The target is phage antitermination protein Q from Hahella.

Target sequence: MTDSILLDVTRDWLVRYGRWVRAGGVLPRFERVETCLDDYDGSELLTDDQALIVDKALALLSRVQPFEGKAIKWAYIDRREIRVIARDLGRSYGAARELLRMGECIMSGLLQPHLPTHLLVDRVRNGR

Starting nanobody, numbered sequentially along the chain: EVQLVESGGGLVQAGGSLRLSCVASGITVRTNLMAWYRQPPGNERDWVATIYRRHIIYADSVKGRFTVSRDNAKNTLYLQMNSLEPEDTATYYCWDFYSNIWGQGTLVTVSS

The predicted pose of the binder on its target:
């Protein structure tokens, strides 16, 4: 089963969310890191509203699936490589990759109501 | 500030071809999820096609006839429309998902 456009867009949202977090935007009360503004490209960031959608979805994921949530945070906010995530979890590379993939799939489902309807997996699969 | 400007619309005979352009500023066409929509006279806006990186998807009504492409150097999105039918008559809009900004549209009229 190859990755769908929905999953790829979800990963893009997670990358952009990580940028938003590192720029100090997770909560309005956090101070922005000054060097993050130099990395800012307005065309590649989520709006605050979009970032809060991801933040709420990630909070839910973390509450119900703590290891998947941790893997997502480490991969997308901290930008840790999977080998580092595996070491820090005390798990094999394959197990860490599976946790990250499961986290991404769960996030895709949680974010789906906020994405264009024509990206639904059923439409893409049915286009055979 | 994000701005999308469509052009290339006009009158064309059924069976003909037309290429629409959407020049973008404030966003990067290469990496953003962007789409073409159309609004037939007196009707609601319909989705036509979406491009995101290597992914391109089309509405069933235009598959095989319409092609989306982009020129990253000009930050421009294109819609190549072939085998046009009178039912393709509409105002065509480009749209950026992340900003939720629409262009002003360009009118395409397909005569029989």
């Amino acid at each position: 089963m190859t990755d769908s456009i929905l999953l790829d867009v979800t990963r893009d949202w997670l990358v952009r969310y990580g940028r938003w977090v590192r720029a100090g935007g997770v909560l309005p009360r956090f101070e922005r890191v000054e060097t993050c503004l130099d990395d800012y490209d307005g065309s590649e960031l989520l709006t605050d509203d979009q970032a809060l959608i991801v933040d709420k979805a990630l909070a839910l994921l973390s509450r119900v699936q703590p290891f998947e949530g941790k893997a997502i945070k480490w991969a997308y906010i901290d930008r840790r490589e999977i080998r580092v995530i595996a070491r820090d979890l005390g798990r094999s590379y394959g197990a860490a990759r599976e946790l990250l993939r499961m986290g991404e799939c769960i996030m895709s489902g949680l974010l789906q109501p906020h994405l264009p309807t024509h990206l639904l997996v059923d439409r893409v699969r049915n286009g055979r | 500030e994000v701005q999308l400007v469509e052009s290339g619309g006009g009158l064309v005979q059924a069976g003909g071809s037309l290429r629409l352009s959407c020049v973008a500023s404030g966003i990067t066409v290469r990496t953003n999820l962007m789409a073409w929509y159309r609004q037939p006279p007196g009707n609601e806006r319909d989705w036509v096609a979406t491009i995101y990186r290597r992914h391109i998807i089309y509405a069933d009504s235009v598959k095989g006839r319409f092609t989306v492409s982009r020129d990253n150097a000009k930050n421009t999105l294109y819609l190549q429309m072939n085998s046009l039918e009178p039912e393709d008559t509409a105002t065509y809009y480009c749209w950026d998902f992340y900003s939720n900004i629409w262009g002003q549209g360009t009118l395409v009229t397909v005569s029989s």

Every structure and effect described here comes from a computer prediction of the interface, not from measurement.

## T50S/F97I

Binder T50 in CDR2 hydrogen-bonds to and rests against target H118, while F97 in CDR3 lies against target W13, L115 and P116. What happens with serine and isoleucine in their places?

The modelled interface deteriorates, and the starting design remains the running best. The mutant has no reliable pose from which to read contacts. Losing a methyl group and an aromatic ring may loosen the packing, but neither replacement can be blamed alone.

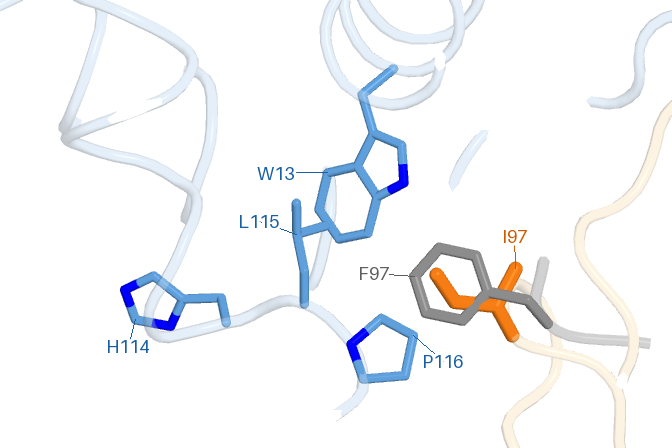
F97I is shown near target W13, L115 and P116, with the old side chain gray, the new one orange and target residues blue. Only one of the repeated predictions is pictured each time, with dashes for its possible hydrogen bonds; the description keeps to bonds found in a majority of the models.

## R53H

In the binder's CDR2, R53 forms a salt bridge with target D12. How does histidine compare?

It scores below the running best and is dropped. Its placement is uncertain, but histidine is shorter than arginine and mostly uncharged, so it is probably a poorer partner for the aspartate.

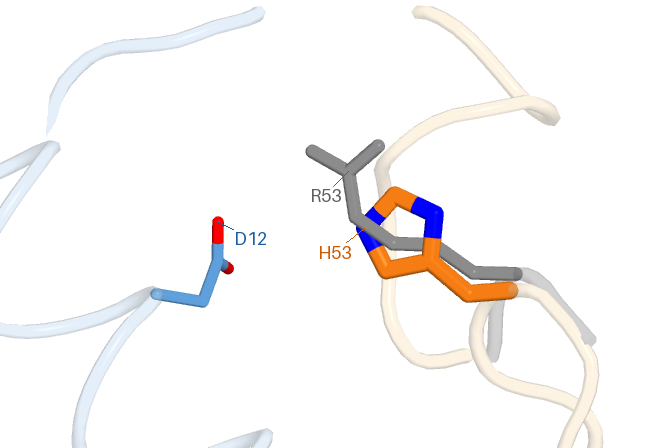
R53H is shown with target D12.

## L33I/F97G

Binder L33 in CDR1 touches target V9, and F97 covers target W13, L115 and P116. What follows from changing them to isoleucine and glycine?

The modelled interaction gets weaker, and no dependable pose emerges. Glycine removes the whole side chain from a largely nonpolar patch, a plausible cost, although the different branching of isoleucine may also matter.

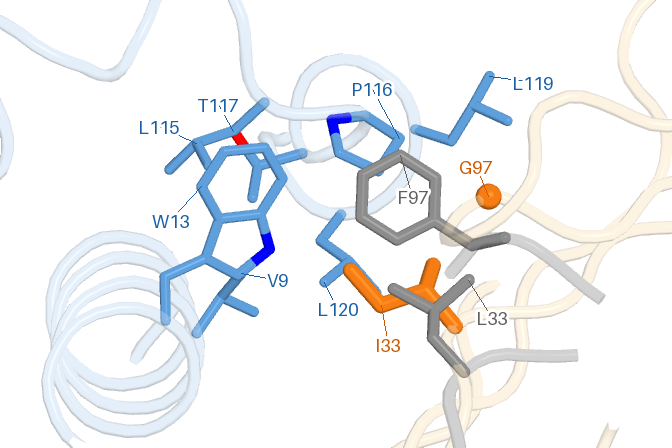
L33I/F97G is shown among target V9, W13, L115, P116 and L119.

## Y52I/I57F

In CDR2, binder Y52 lies across target I5, D8, V9 and D12 and hydrogen-bonds to D12, while I57 touches target H118. What is the effect of removing a ring at 52 and adding one at 57?

The mutant scores below the running best, with its contacts unresolved. Isoleucine may cover the target helix less well than a flat ring, or phenylalanine may crowd H118. The pair does not separate these possibilities.

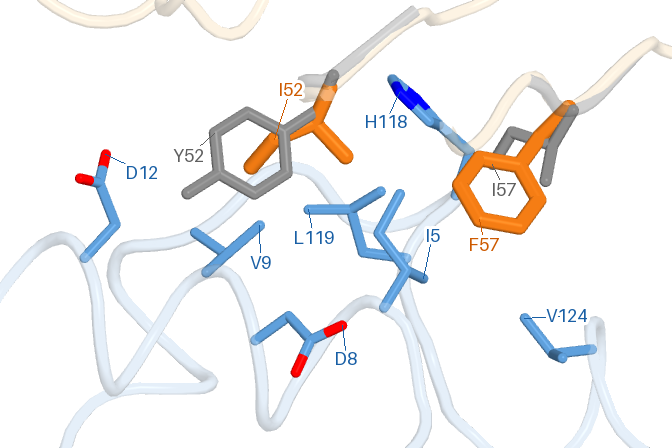
Y52I/I57F is laid onto the earlier design's pose, near target I5, D8, V9, D12 and H118.

## R54K

Binder R54 in CDR2 only grazes target D8. Does lysine, another positive residue, make a difference?

The modelled interface is essentially unchanged, so arginine stays. K54 does form a salt bridge with D8, but it brings no clear benefit, perhaps because pairing the charges only just repays the cost of shedding their water.

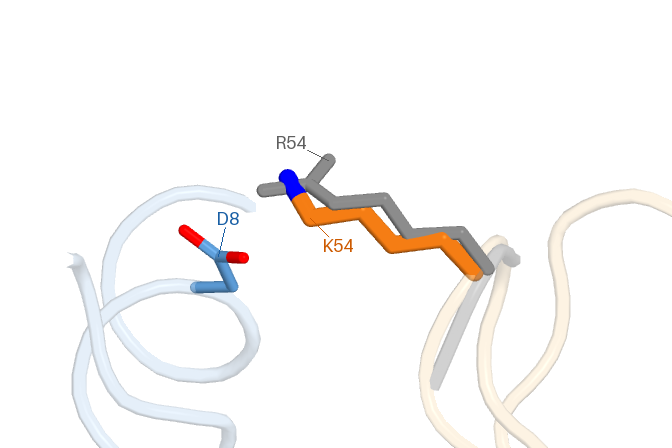
R54K is shown with target D8.

## N32Y

In CDR1, binder N32 hydrogen-bonds to target R16. How does tyrosine fare here?

The modelled interface deteriorates, and the nanobody can no longer be placed with confidence. Tyrosine can hydrogen-bond too, but its hydroxyl sits much farther from the backbone, so it may not reproduce the geometry of the compact asparagine.

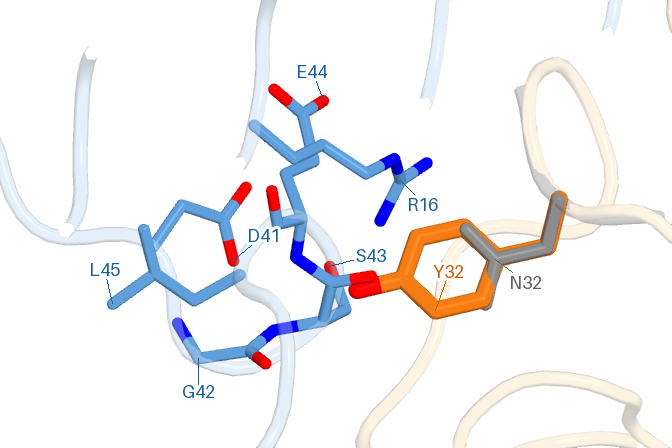
N32Y is overlaid on the earlier design's pose, beside target R16, S43 and E44.

## Y98Q

Binder Y98 in CDR3 nestles against target W13, R16 and L46, hydrogen-bonds to D12 and has a backbone hydrogen bond with Q50. What does glutamine do in its place?

It makes the modelled interaction weaker, leaving no trustworthy pose. Glutamine offers hydrogen bonds but lacks the broad ring, which probably supplies packing while holding the hydroxyl within reach of D12.

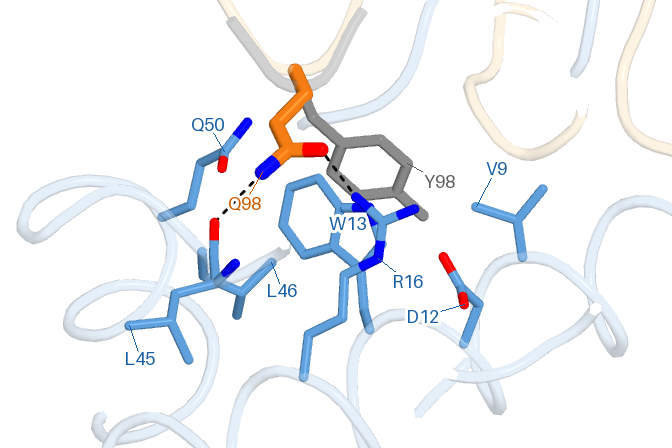
Y98Q is shown among target D12, W13, R16, L46 and Q50.

## Y98E

The same binder tyrosine touches both positive R16 and negative D12 on the target. What happens when it becomes glutamate?

This mutant also scores below the running best, and its pose is uncertain. Glutamate could in principle pair with R16, but it could also repel D12. Since neutral glutamine loses ground too, the missing tyrosine ring is the simplest shared explanation.

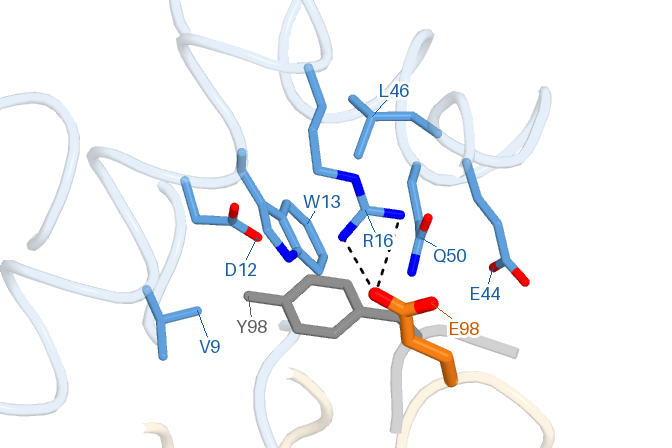
Y98E is shown with target D12, W13, R16, L46 and Q50.

## I57W

Binder I57 in CDR2 leans on target H118. How does the interface respond to tryptophan?

The modelled interaction gets weaker, so the starting design is still the running best. No contacts can be assigned reliably, but the large, rigid indole may not fit the space beside H118.

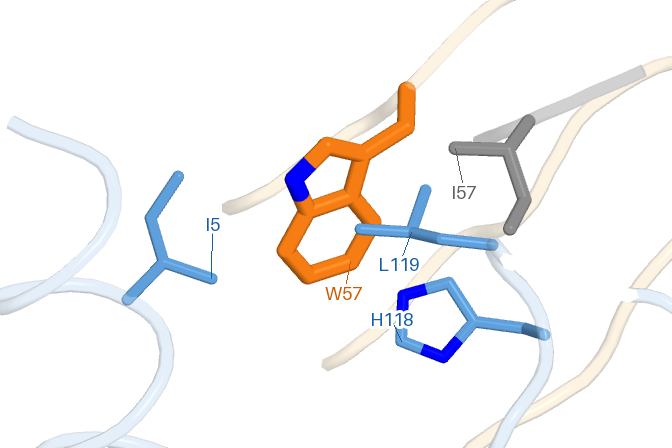
I57W is shown near target I5, H118 and L119.

## F97H

Binder F97 in CDR3 sits against target W13, L115 and P116. What comes of exchanging its ring for that of histidine?

The modelled interface improves greatly, and this mutant becomes the running best. H97 still rests on L115 and P116 and now hydrogen-bonds to W13. The site appears to suit a ring that combines packing with a polar atom, which neither isoleucine nor glycine offers in the earlier paired replacements.

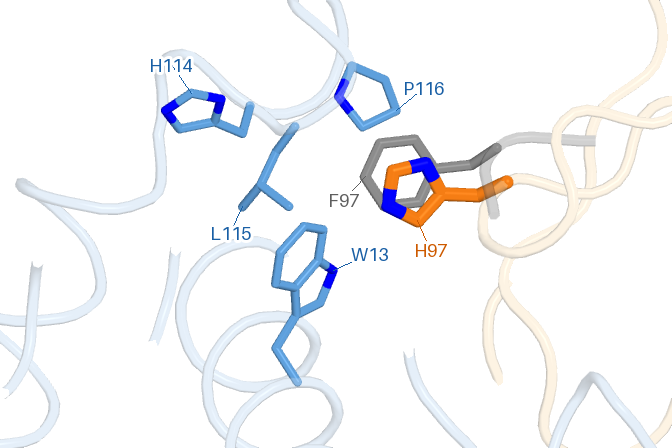
F97H is shown with target W13, L115 and P116.

## M34I

Binder M34 in CDR1 makes no consistent contact with the target. Does changing it to isoleucine matter?

The mutant scores above the running best, so M34I is carried forward with F97H. I34 has no steady target contact either, but neighboring binder L33 now also reaches target L119. The effect is probably indirect: this position usually faces the nanobody core, where a branched side chain could adjust how the loop sits.

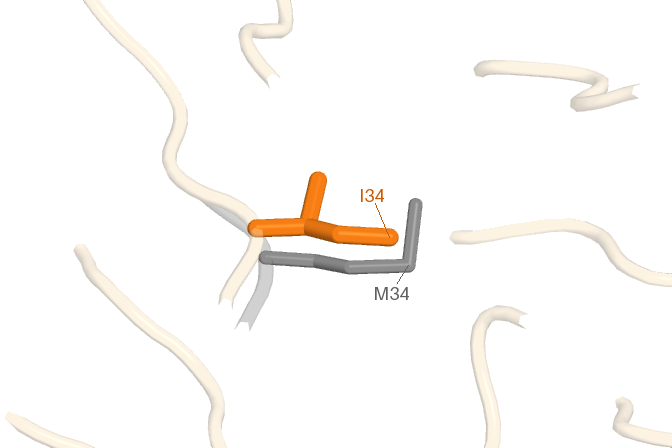
M34I is shown with no target residue close enough to be drawn.

## T50Y

Binder T50 in CDR2 lies against target H118 and hydrogen-bonds to it. What if tyrosine supplies the hydroxyl instead?

The modelled interface deteriorates sharply, with no convincing pose. The much longer side chain probably crowds H118 and carries its hydroxyl past the bonding position.

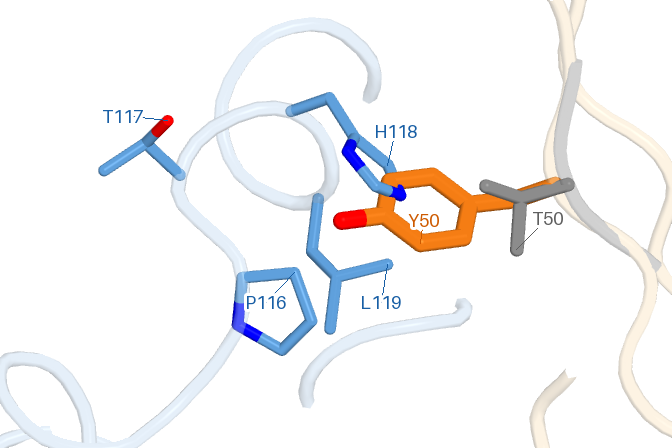
T50Y is laid onto the earlier design's pose, near target P116, T117, H118 and L119.

## A35K

Binder A35, at the end of CDR1, has no lasting target contact. What is the result of putting lysine there?

The modelled interaction gets far weaker, and the arrangement of the complex becomes uncertain. Alanine's contacts do not explain this. A long, charged side chain may lack both room and a partner in this spot.

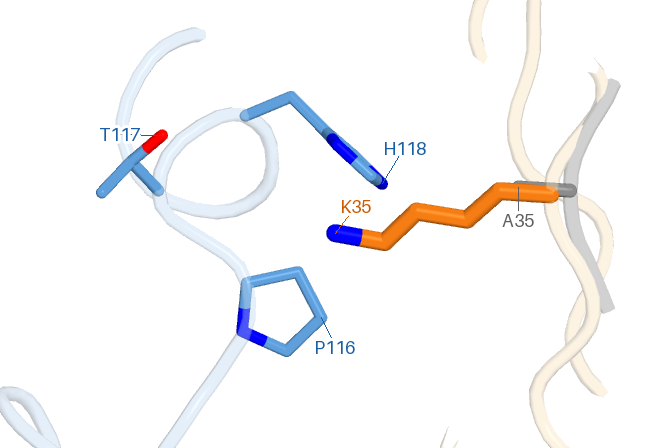
A35K is overlaid on the earlier design's pose, near target P116, T117 and H118.

## Y52F/I57L

In the running best, binder Y52 still covers target I5, D8, V9 and D12, though without its original hydrogen bond, and I57 touches target H118. How do phenylalanine and leucine fare at these CDR2 positions?

Together they make the modelled interaction stronger, and both join the running best. F52 keeps the same packing, while L57 trades H118 for target I5, L119 and D122. The salt bridge from binder R53 to target D12, which has lapsed along the way, returns. The ring at 52 seems sufficient without its hydroxyl, and leucine's shape may fit better at 57, but the credit belongs to the pair.

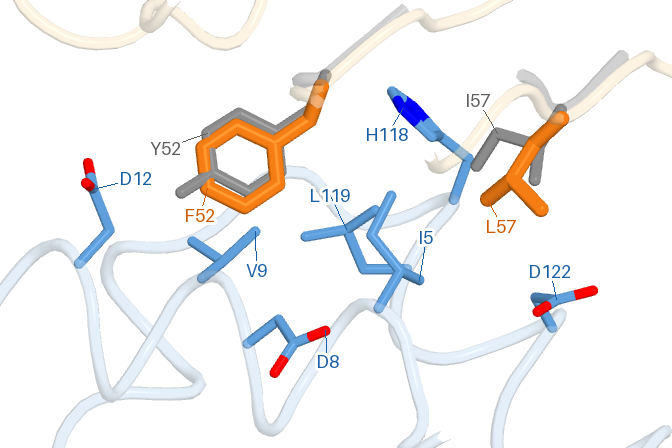
Y52F/I57L is shown among target I5, D8, V9, D12, H118, L119 and D122.

## H55M

Binder H55 in CDR2 touches target I5 and hydrogen-bonds to target D8. What does methionine change?

The mutant scores below the running best and is not kept. M55 lies against I5 and D8 without the hydrogen bond, and binder H97 loses packing with target W13. Binder T31 gains hydrogen bonds to target E44 and, through backbone, R16, but these apparently do not compensate. A polar partner for D8 seems preferable.

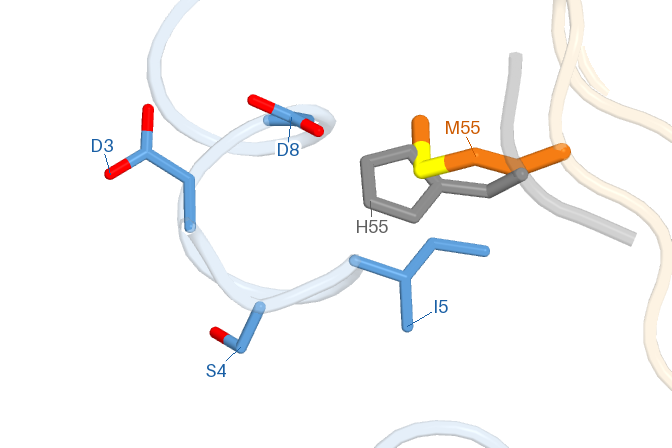
H55M is shown near target D3, S4, I5 and D8.

## L33R

Binder L33 in CDR1 now contacts target V9 and L119. How does arginine compare?

The modelled interface deteriorates severely, and no reliable pose remains. Both target residues are hydrophobic, so arginine would probably bury a bulky, charged group where nothing can balance it.

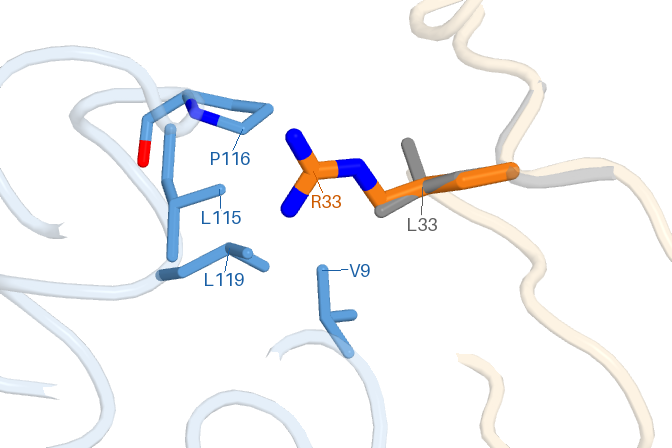
L33R is laid onto the earlier design's pose, among target V9, L115, P116 and L119.

## R30S

Binder R30 in CDR1 has no persistent contact with the target. What happens when it becomes serine?

The mutant scores about level with the running best, and arginine is retained. S30 does not steadily engage the target either, which suggests that size and charge matter little here.

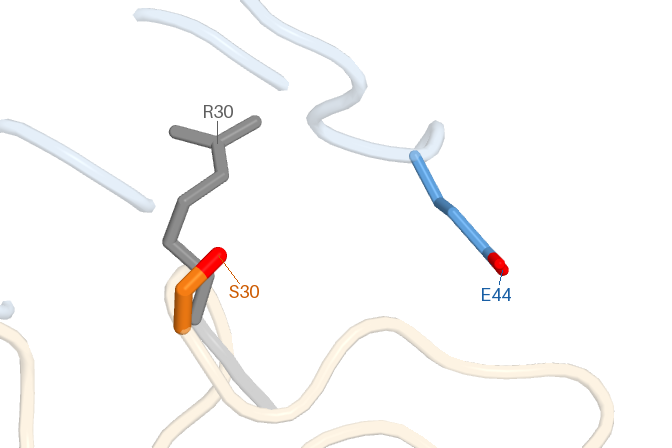
R30S is shown with target E44.

## What the predictions favor

The best design overall carries M34I/Y52F/I57L/F97H. It scores far above the starting design, and its interface is predicted with confidence.

Final sequence: EVQLVESGGGLVQAGGSLRLSCVASGITVRTNLIAWYRQPPGNERDWVATIFRRHILYADSVKGRFTVSRDNAKNTLYLQMNSLEPEDTATYYCWDHYSNIWGQGTLVTVSS

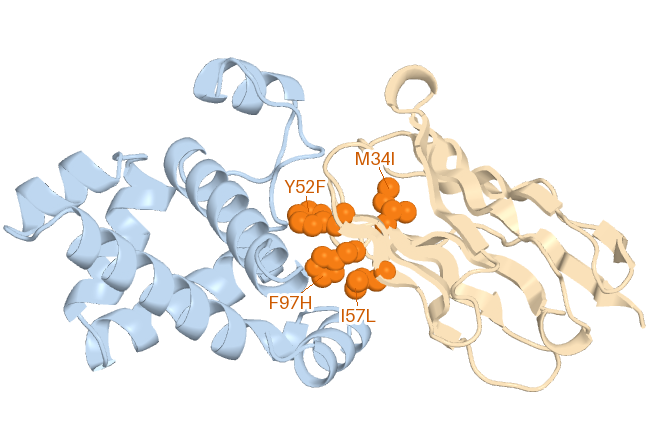
The whole final complex is shown with the target pale blue, the binder pale orange and the side chains that differ from the start as orange spheres.

The predictions favor a binder that spans the target's helical face from I5 to R16 and the stretch from L115 to D122. In CDR3 they favor rings: histidine at 97, the clearest single gain, to hydrogen-bond with target W13 and cover L115 and P116, and tyrosine at 98 to combine packing with a bond to target D12. Binder W95 meets target P116 and framework W47 meets target H118, though neither is varied.

Hydrophobic contact comes from binder L33 against target V9 and L119, a ring at 52 across the helix, and leucine at 57 near target I5 and L119, with I34 apparently helping indirectly. Around these, the favored polar pairs are binder N32 with target R16, T50 with target H118, R53 with target D12, and H55 with target D8.

The predictions most strongly disfavor long, positive side chains at binder positions 33 and 35 and a bulky ring at 50. They also argue against large aromatics at 32 and 57 and against losing the ring at 98. Removing the rings at 52 and 97 looks unfavorable too, although that evidence comes only from paired replacements.